# Editing a minibinder against an Acinetobacter nectaris ABM domain-containing protein

The target, an ABM domain-containing protein from Acinetobacter nectaris: MINIIATIAFDQSEIQRAQEKLQRMLLPSRAEKGNIQYLLYQDQTEKGCFVFYEIWENLNAFEQHKESSHFCQLIEYVNEHAKHVDIKQLSSLDV

The starting minibinder, 87 residues long: MKLVKYRLKLREFAGSFVRVYASKDGDNTIVRIMMRSEEDAKKLKKFLKELLKEKDAKDGKIKIKKKDGFFIIEMKGKFRLSDIFFF

The site spanned the target's strand from K83 to Q89 and the helical surface from L59 to H81. The binder's first strand paired with that target strand, its first helix lay near target E63 and E67, and its third helix met target N79. All structures and binding effects here came from computation rather than measurement.

Each round edited the parent sequence, the best design up to then. Residues are the binder's unless labelled as the target's.

## Round 1: A14→K, Y21→K, A22→G, F87→K

These edits were predicted to be severely damaging. A14 had touched target E63, Y21 had covered target H84 and D86, A22 had paired with target V85, and F87 had rested on target I75, V85 and I87. The variant could not be placed reliably, but burying lysine and loosening the strand with glycine were plausible costs.

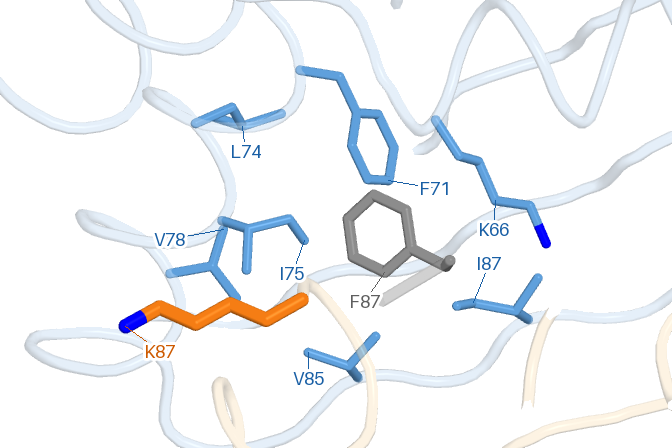
F87→K, with the variant laid onto the earlier pose near target I75, V85 and I87 (old side chain gray, new orange, target blue). Throughout, dashed lines are the polar contacts of just the one model drawn; some don't hold up in repeat predictions, and the text doesn't count them.

## Round 2: S23→E, F86→Q

The pair was predicted to be tolerated, and the parent sequence stayed. Strand position 23 touched target H84 as either serine or glutamate. Position 86, in the third helix, had no lasting target contact before or after, so little probably depended on it here.

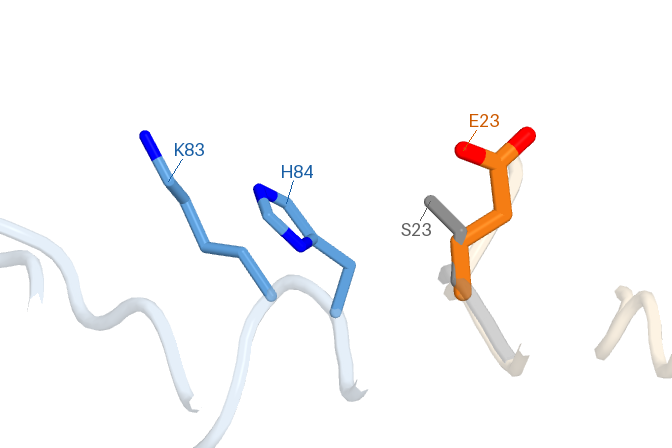
S23→E beside target K83 and H84.

## Round 3: V20→I, A22→I, L81→M

This trio was predicted to be advantageous and became the parent sequence. Both isoleucines kept the backbone pairing with target I87 and V85, and their branched side chains suit strands. In the third helix, M81 stayed against target N79 and added a backbone hydrogen bond. Salt bridges appeared from R11 to target E63 and R80 to target E76. No edit could be credited alone.

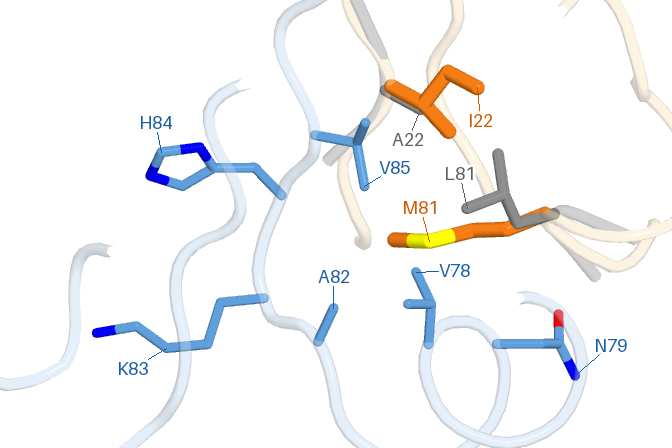
L81→M and A22→I near target V78, N79 and V85.

## Round 4: I20→V, Y21→L, F87→G

The predicted effect was damaging. V20 still paired with target I87, but L21 kept only target D86, losing target H84. At the binder's tip, glycine gave up phenylalanine's packing on target F62 and I87. Smaller side chains probably left too much surface uncovered.

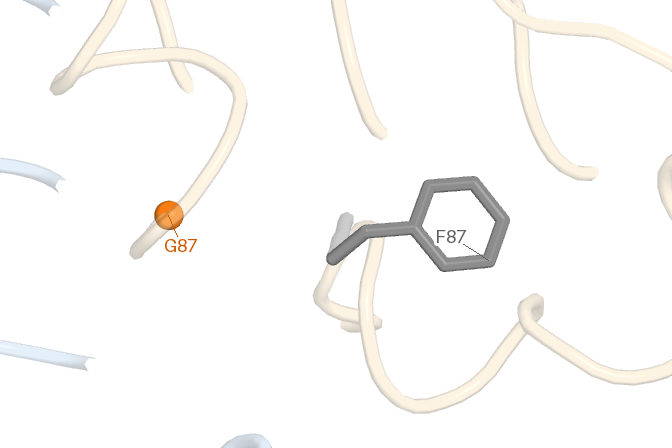
F87→G, with the old binder laid onto the new pose and no target residue near enough to draw.

## Round 5: K24→S, M81→T

Together these were predicted to be severely damaging. S24 still paired with target K83 but lost lysine's hydrogen bond to the target N79 backbone. T81 bonded to that backbone without methionine's packing. Both Y21 and S23 left target H84, suggesting that this end of the interface had loosened.

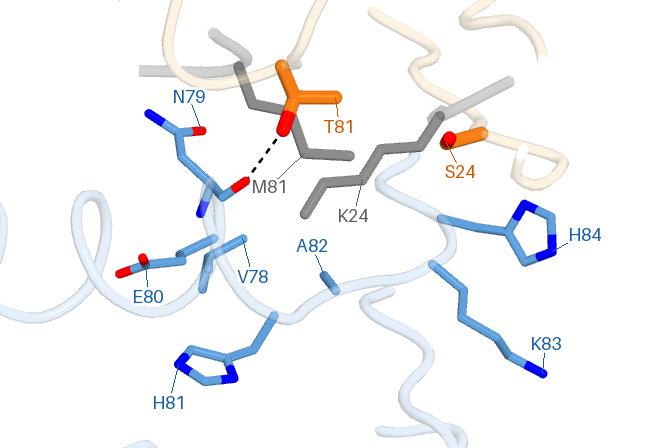
M81→T and K24→S near target N79, K83 and H84.

## Round 6: A14→I, R19→A

This pair was predicted to be damaging. I14, in the first helix, added packing on target L59. On the strand, A19 relieved arginine's closeness to the positive target K88 but gave up the salt bridge to target D86, a loss that may have outweighed both gains.

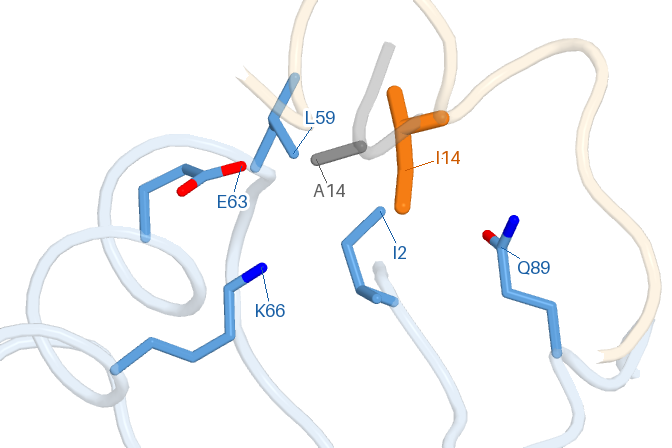
A14→I near target L59, E63 and Q89.

## Round 7: G15→L, V18→L, F85→I, F87→M

The four edits were predicted to be advantageous and entered the parent sequence. In the first helix, L15 packed on target L59, which glycine had only grazed. L18 preserved the pairing with target Q89, and I85 the contact with target I75. Flexible M87 kept target I87 and exchanged target F62 for target A6 and F71. Better hydrophobic fit was a plausible shared cause.

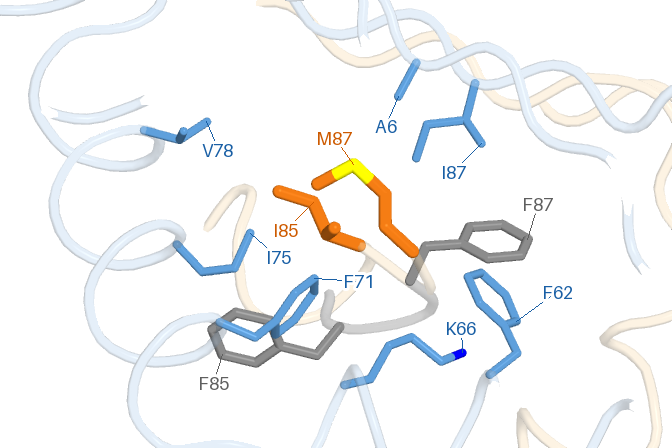
F87→M and F85→I among target A6, F71, I75 and I87.

## Round 8: R7→K, F17→I, M87→F

Here the edits were predicted to be damaging. K7, in the first helix, lost arginine's hydrogen bond to the target K66 backbone. In the loop, I17 made a backbone bond to target Q89 but lacked phenylalanine's packing on target I87 and Q89. F87 retained none of methionine's packing, so the hydrophobic patch was probably less well covered.

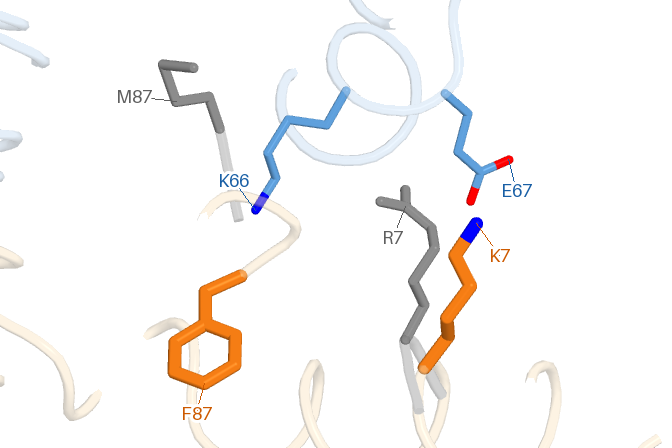
M87→F and R7→K near target K66 and E67, with the old binder laid onto the new pose.

## Round 9: R80→P, M87→L

Both edits together were predicted to be tolerated, leaving the parent sequence in place. Loop residue 80 largely withdrew from target N79, and L87 traded methionine's packing for a backbone bond to target K66. F86 settled onto target F71 and I75, perhaps compensating.

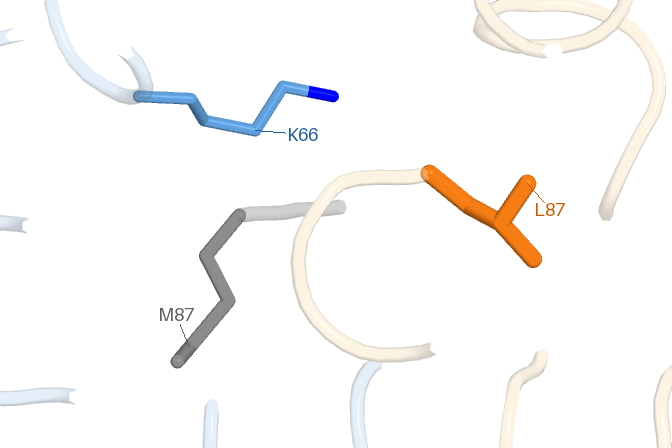
M87→L beside target K66, with the old binder laid onto the new pose.

## Round 10: L18→N, M87→W

The combination was predicted to be damaging. N18 kept the pairing with target Q89, while W87 left target A6 but spread over target K66, F71, I75 and I87. The contacts offered no clear explanation, though asparagine generally suits strands less well than leucine.

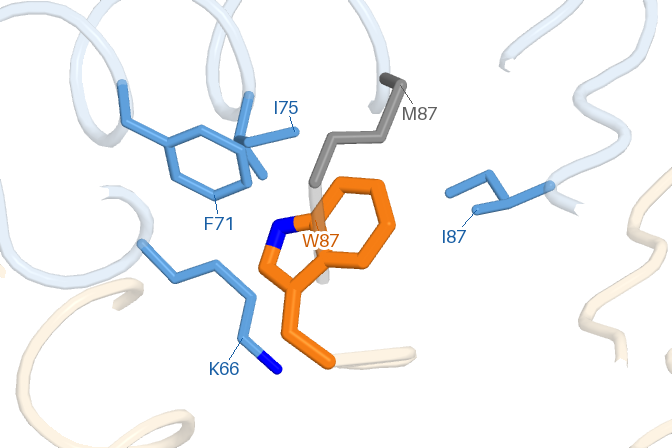
M87→W near target K66, F71, I75 and I87, with the old binder laid onto the new pose.

## Round 11: F17→K, I20→A

These substitutions were predicted to be damaging. K17 made a backbone bond to target Q89 but lost the ring's packing on target I87 and Q89. A20 still paired with target I87, although alanine probably supported the strand less well. R11 also lost its salt bridges.

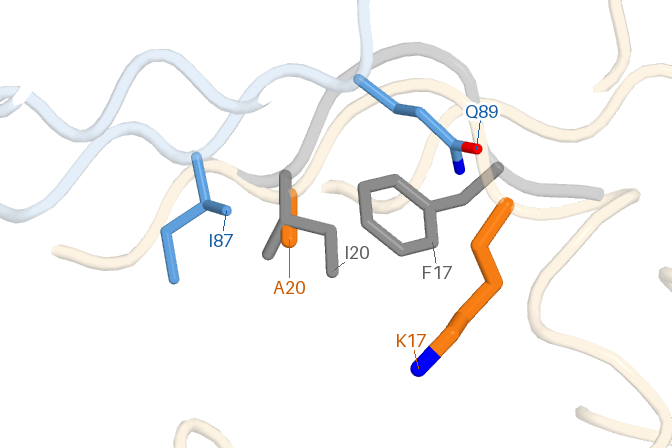
I20→A and F17→K beside target I87 and Q89.

## Round 12: F17→M, L18→V, R19→N

The prediction for this set was severely damaging. M17 left target I87 and scarcely reached target Q89, while V18 kept its backbone pairing. Neutral N19 replaced the salt bridge to target D86 with a hydrogen bond. Losing ring packing and charge pairing together may explain the drop.

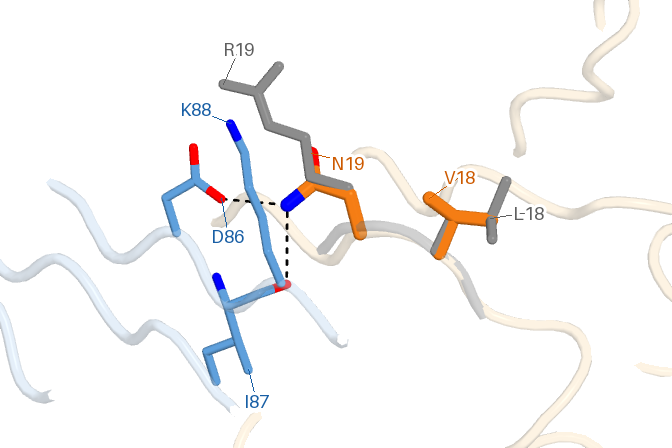
R19→N and L18→V along target D86, I87 and K88.

## Round 13: R7→W, A14→E, M81→I

This trio was predicted to be severely damaging. W7 exchanged a bond to target K66 for packing on target E63, and I81 gained target V78 and V85. E14 lost its backbone bond to target Q89, and R11 its salt bridges. The new negative charge may have unsettled the first helix beside the target's glutamates.

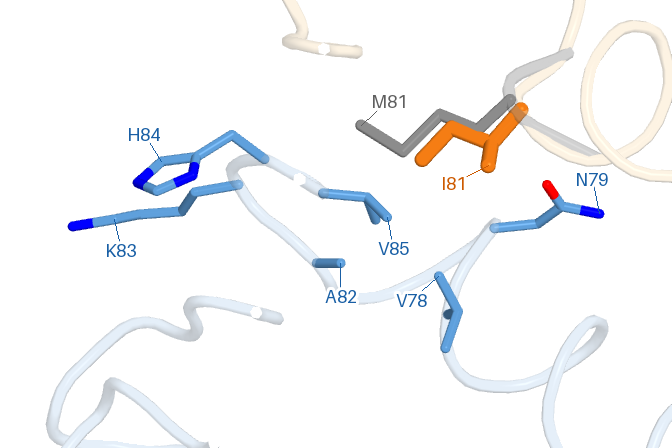
M81→I near target V78, N79 and V85.

## Round 14: R19→Y, F86→I, M87→V

The three were predicted to be severely damaging. Y19 stayed on target K88 but could not form a salt bridge with target D86. I86 and V87 made only backbone bonds to target K66, their shorter, branched side chains apparently unable to replace the earlier packing.

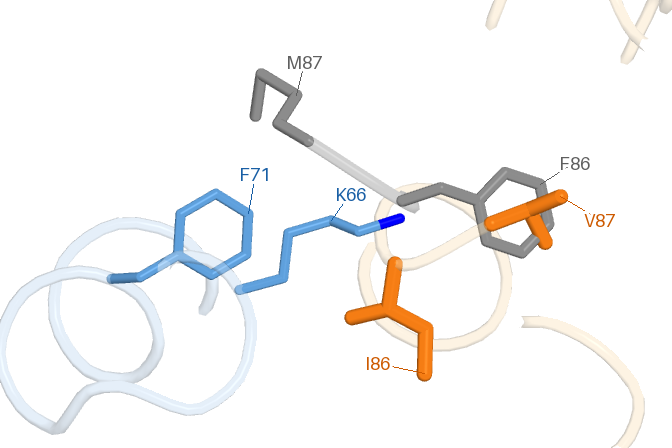
M87→V and F86→I near target K66 and F71, with the old binder laid onto the new pose.

## Round 15: R7→K, R11→S, M87→F

A damaging effect was predicted. K7 lost the bond to target K66, and S11 the salt bridges to target E63 and E67. F87 only brushed target K66, again without methionine's hydrophobic contacts. Any of these losses could have contributed.

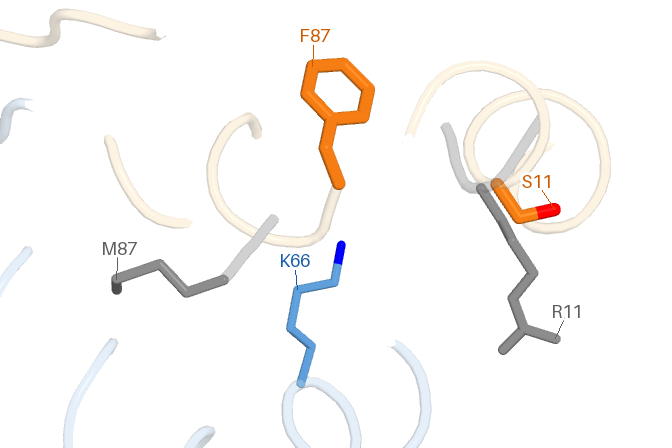
M87→F and R11→S, with target K66 drawn and the old binder laid onto the new pose.

## Round 16: I22→W, K24→V, M81→H, S82→H

The set was predicted to be severely damaging. W22 kept its pairing and spread across target V78, N79, A82, H84 and V85. V24 paired with target K83 instead of bonding to target N79, which both histidines reached. However, F17 left target I87 and I85 left target I75, suggesting that the added bulk displaced other packing.

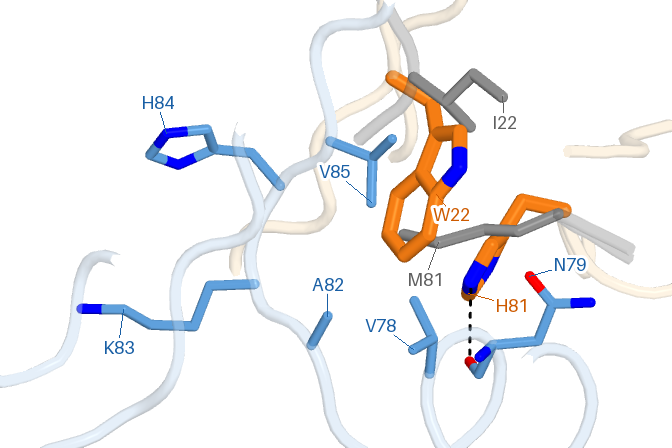
I22→W and M81→H near target V78, N79, H84 and V85.

## Round 17: R11→G, S23→E, S82→A

These edits were predicted to be tolerated, and the parent sequence was retained. E23 still touched target H84, and A82 kept serine's contacts with target N79. G11 gave up both salt bridges, so they appeared dispensable here. I85 and F86 gained target F71 as M87 left it, possibly offsetting the losses.

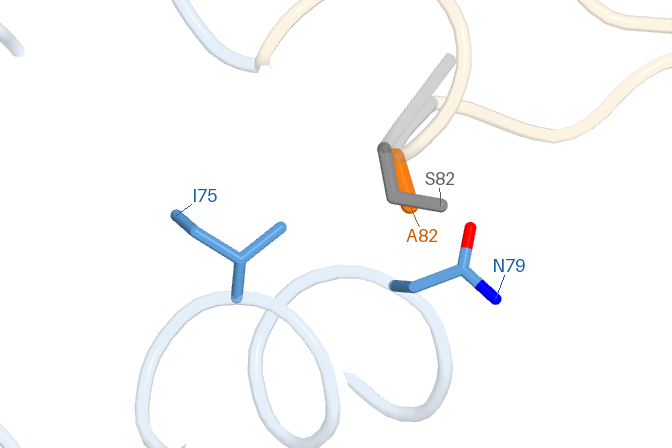
S82→A beside target I75 and N79.

## Round 18: R19→K, M81→V, S82→Q, F86→E

This combination was predicted to be severely damaging, even though K19 kept the salt bridge to target D86. V81 and Q82 both packed on target I75 and N79, but position 82 lost its backbone bond. E86 lost its hold on target K66 and hovered by target F71, C72 and I75, probably a poor setting for a charge.

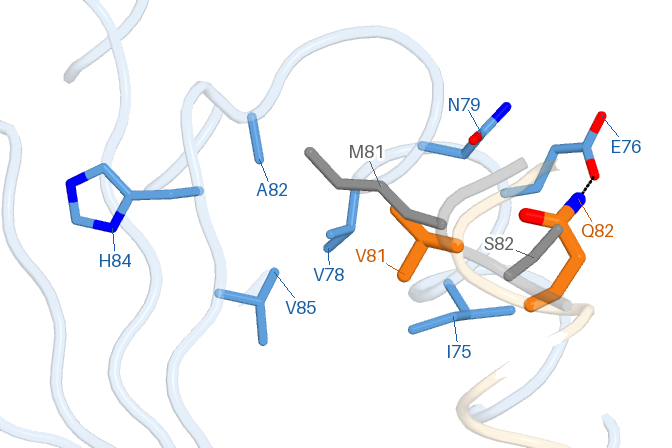
M81→V and S82→Q near target I75, V78 and N79.

## Round 19: L8→K, F86→Q

The pair was predicted to be advantageous and became the parent sequence. Position 8, in the first helix, had no lasting target contact either way. Uncharged Q86 hydrogen-bonded to the target K66 backbone and packed on target F71 and I75, while I85 gained target F71 and V85. This closer fit may have helped, but F86→Q had brought no gain alongside S23→E in round 2, and L8→K was never tested alone.

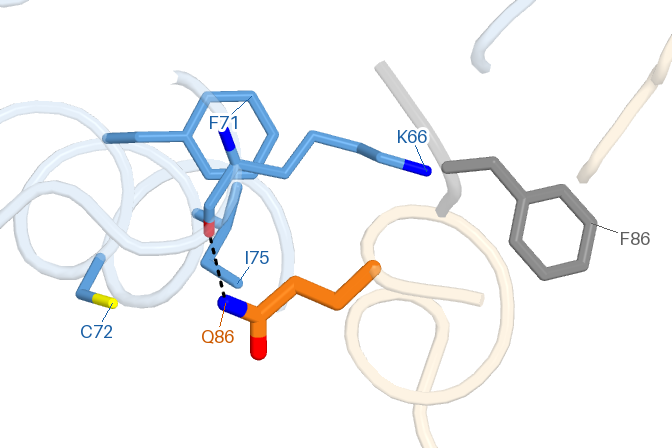
F86→Q among target K66, F71, C72 and I75.

## The resulting design

The best design combined the edits of rounds 3, 7 and 19: MKLVKYRKKLREFALSFLRIYISKDGDNTIVRIMMRSEEDAKKLKKFLKELLKEKDAKDGKIKIKKKDGFFIIEMKGKFRMSDIIQM

It was predicted to bind far better than the start, with a confidently modelled interface.

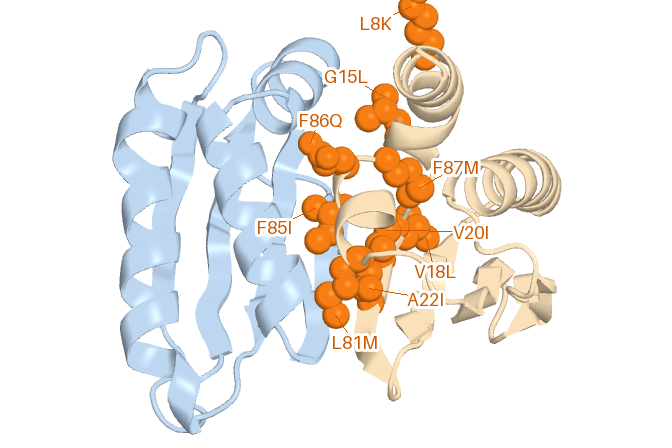
The whole final complex, with the target pale blue, the binder pale orange and side chains that differ from the start as orange spheres.

## What this target wants from a binder

The predictions favored a strand paired with target V85, I87 and Q89, carrying hydrophobic side chains at binder positions 18, 20 and 22. Alongside them, they favored F17 over target I87 and Q89, R19 opposite target D86, Y21 across target H84 and D86, and K24 reaching target N79.

On the helical surface, they favored L15 against target L59, M81 and a small residue 82 at target N79, and I85 with neutral Q86 over target F71 and I75. Methionine or leucine suited position 87, although M87 ended with only a backbone bond to target K66.

Every variant replacing F17, R19 or M81 was predicted to be worse, as were those placing a charge at 14, glutamate at 86, or tryptophan at 22 or 87. Since edits always came in groups, these are choices to treat cautiously, with no single one shown to be responsible.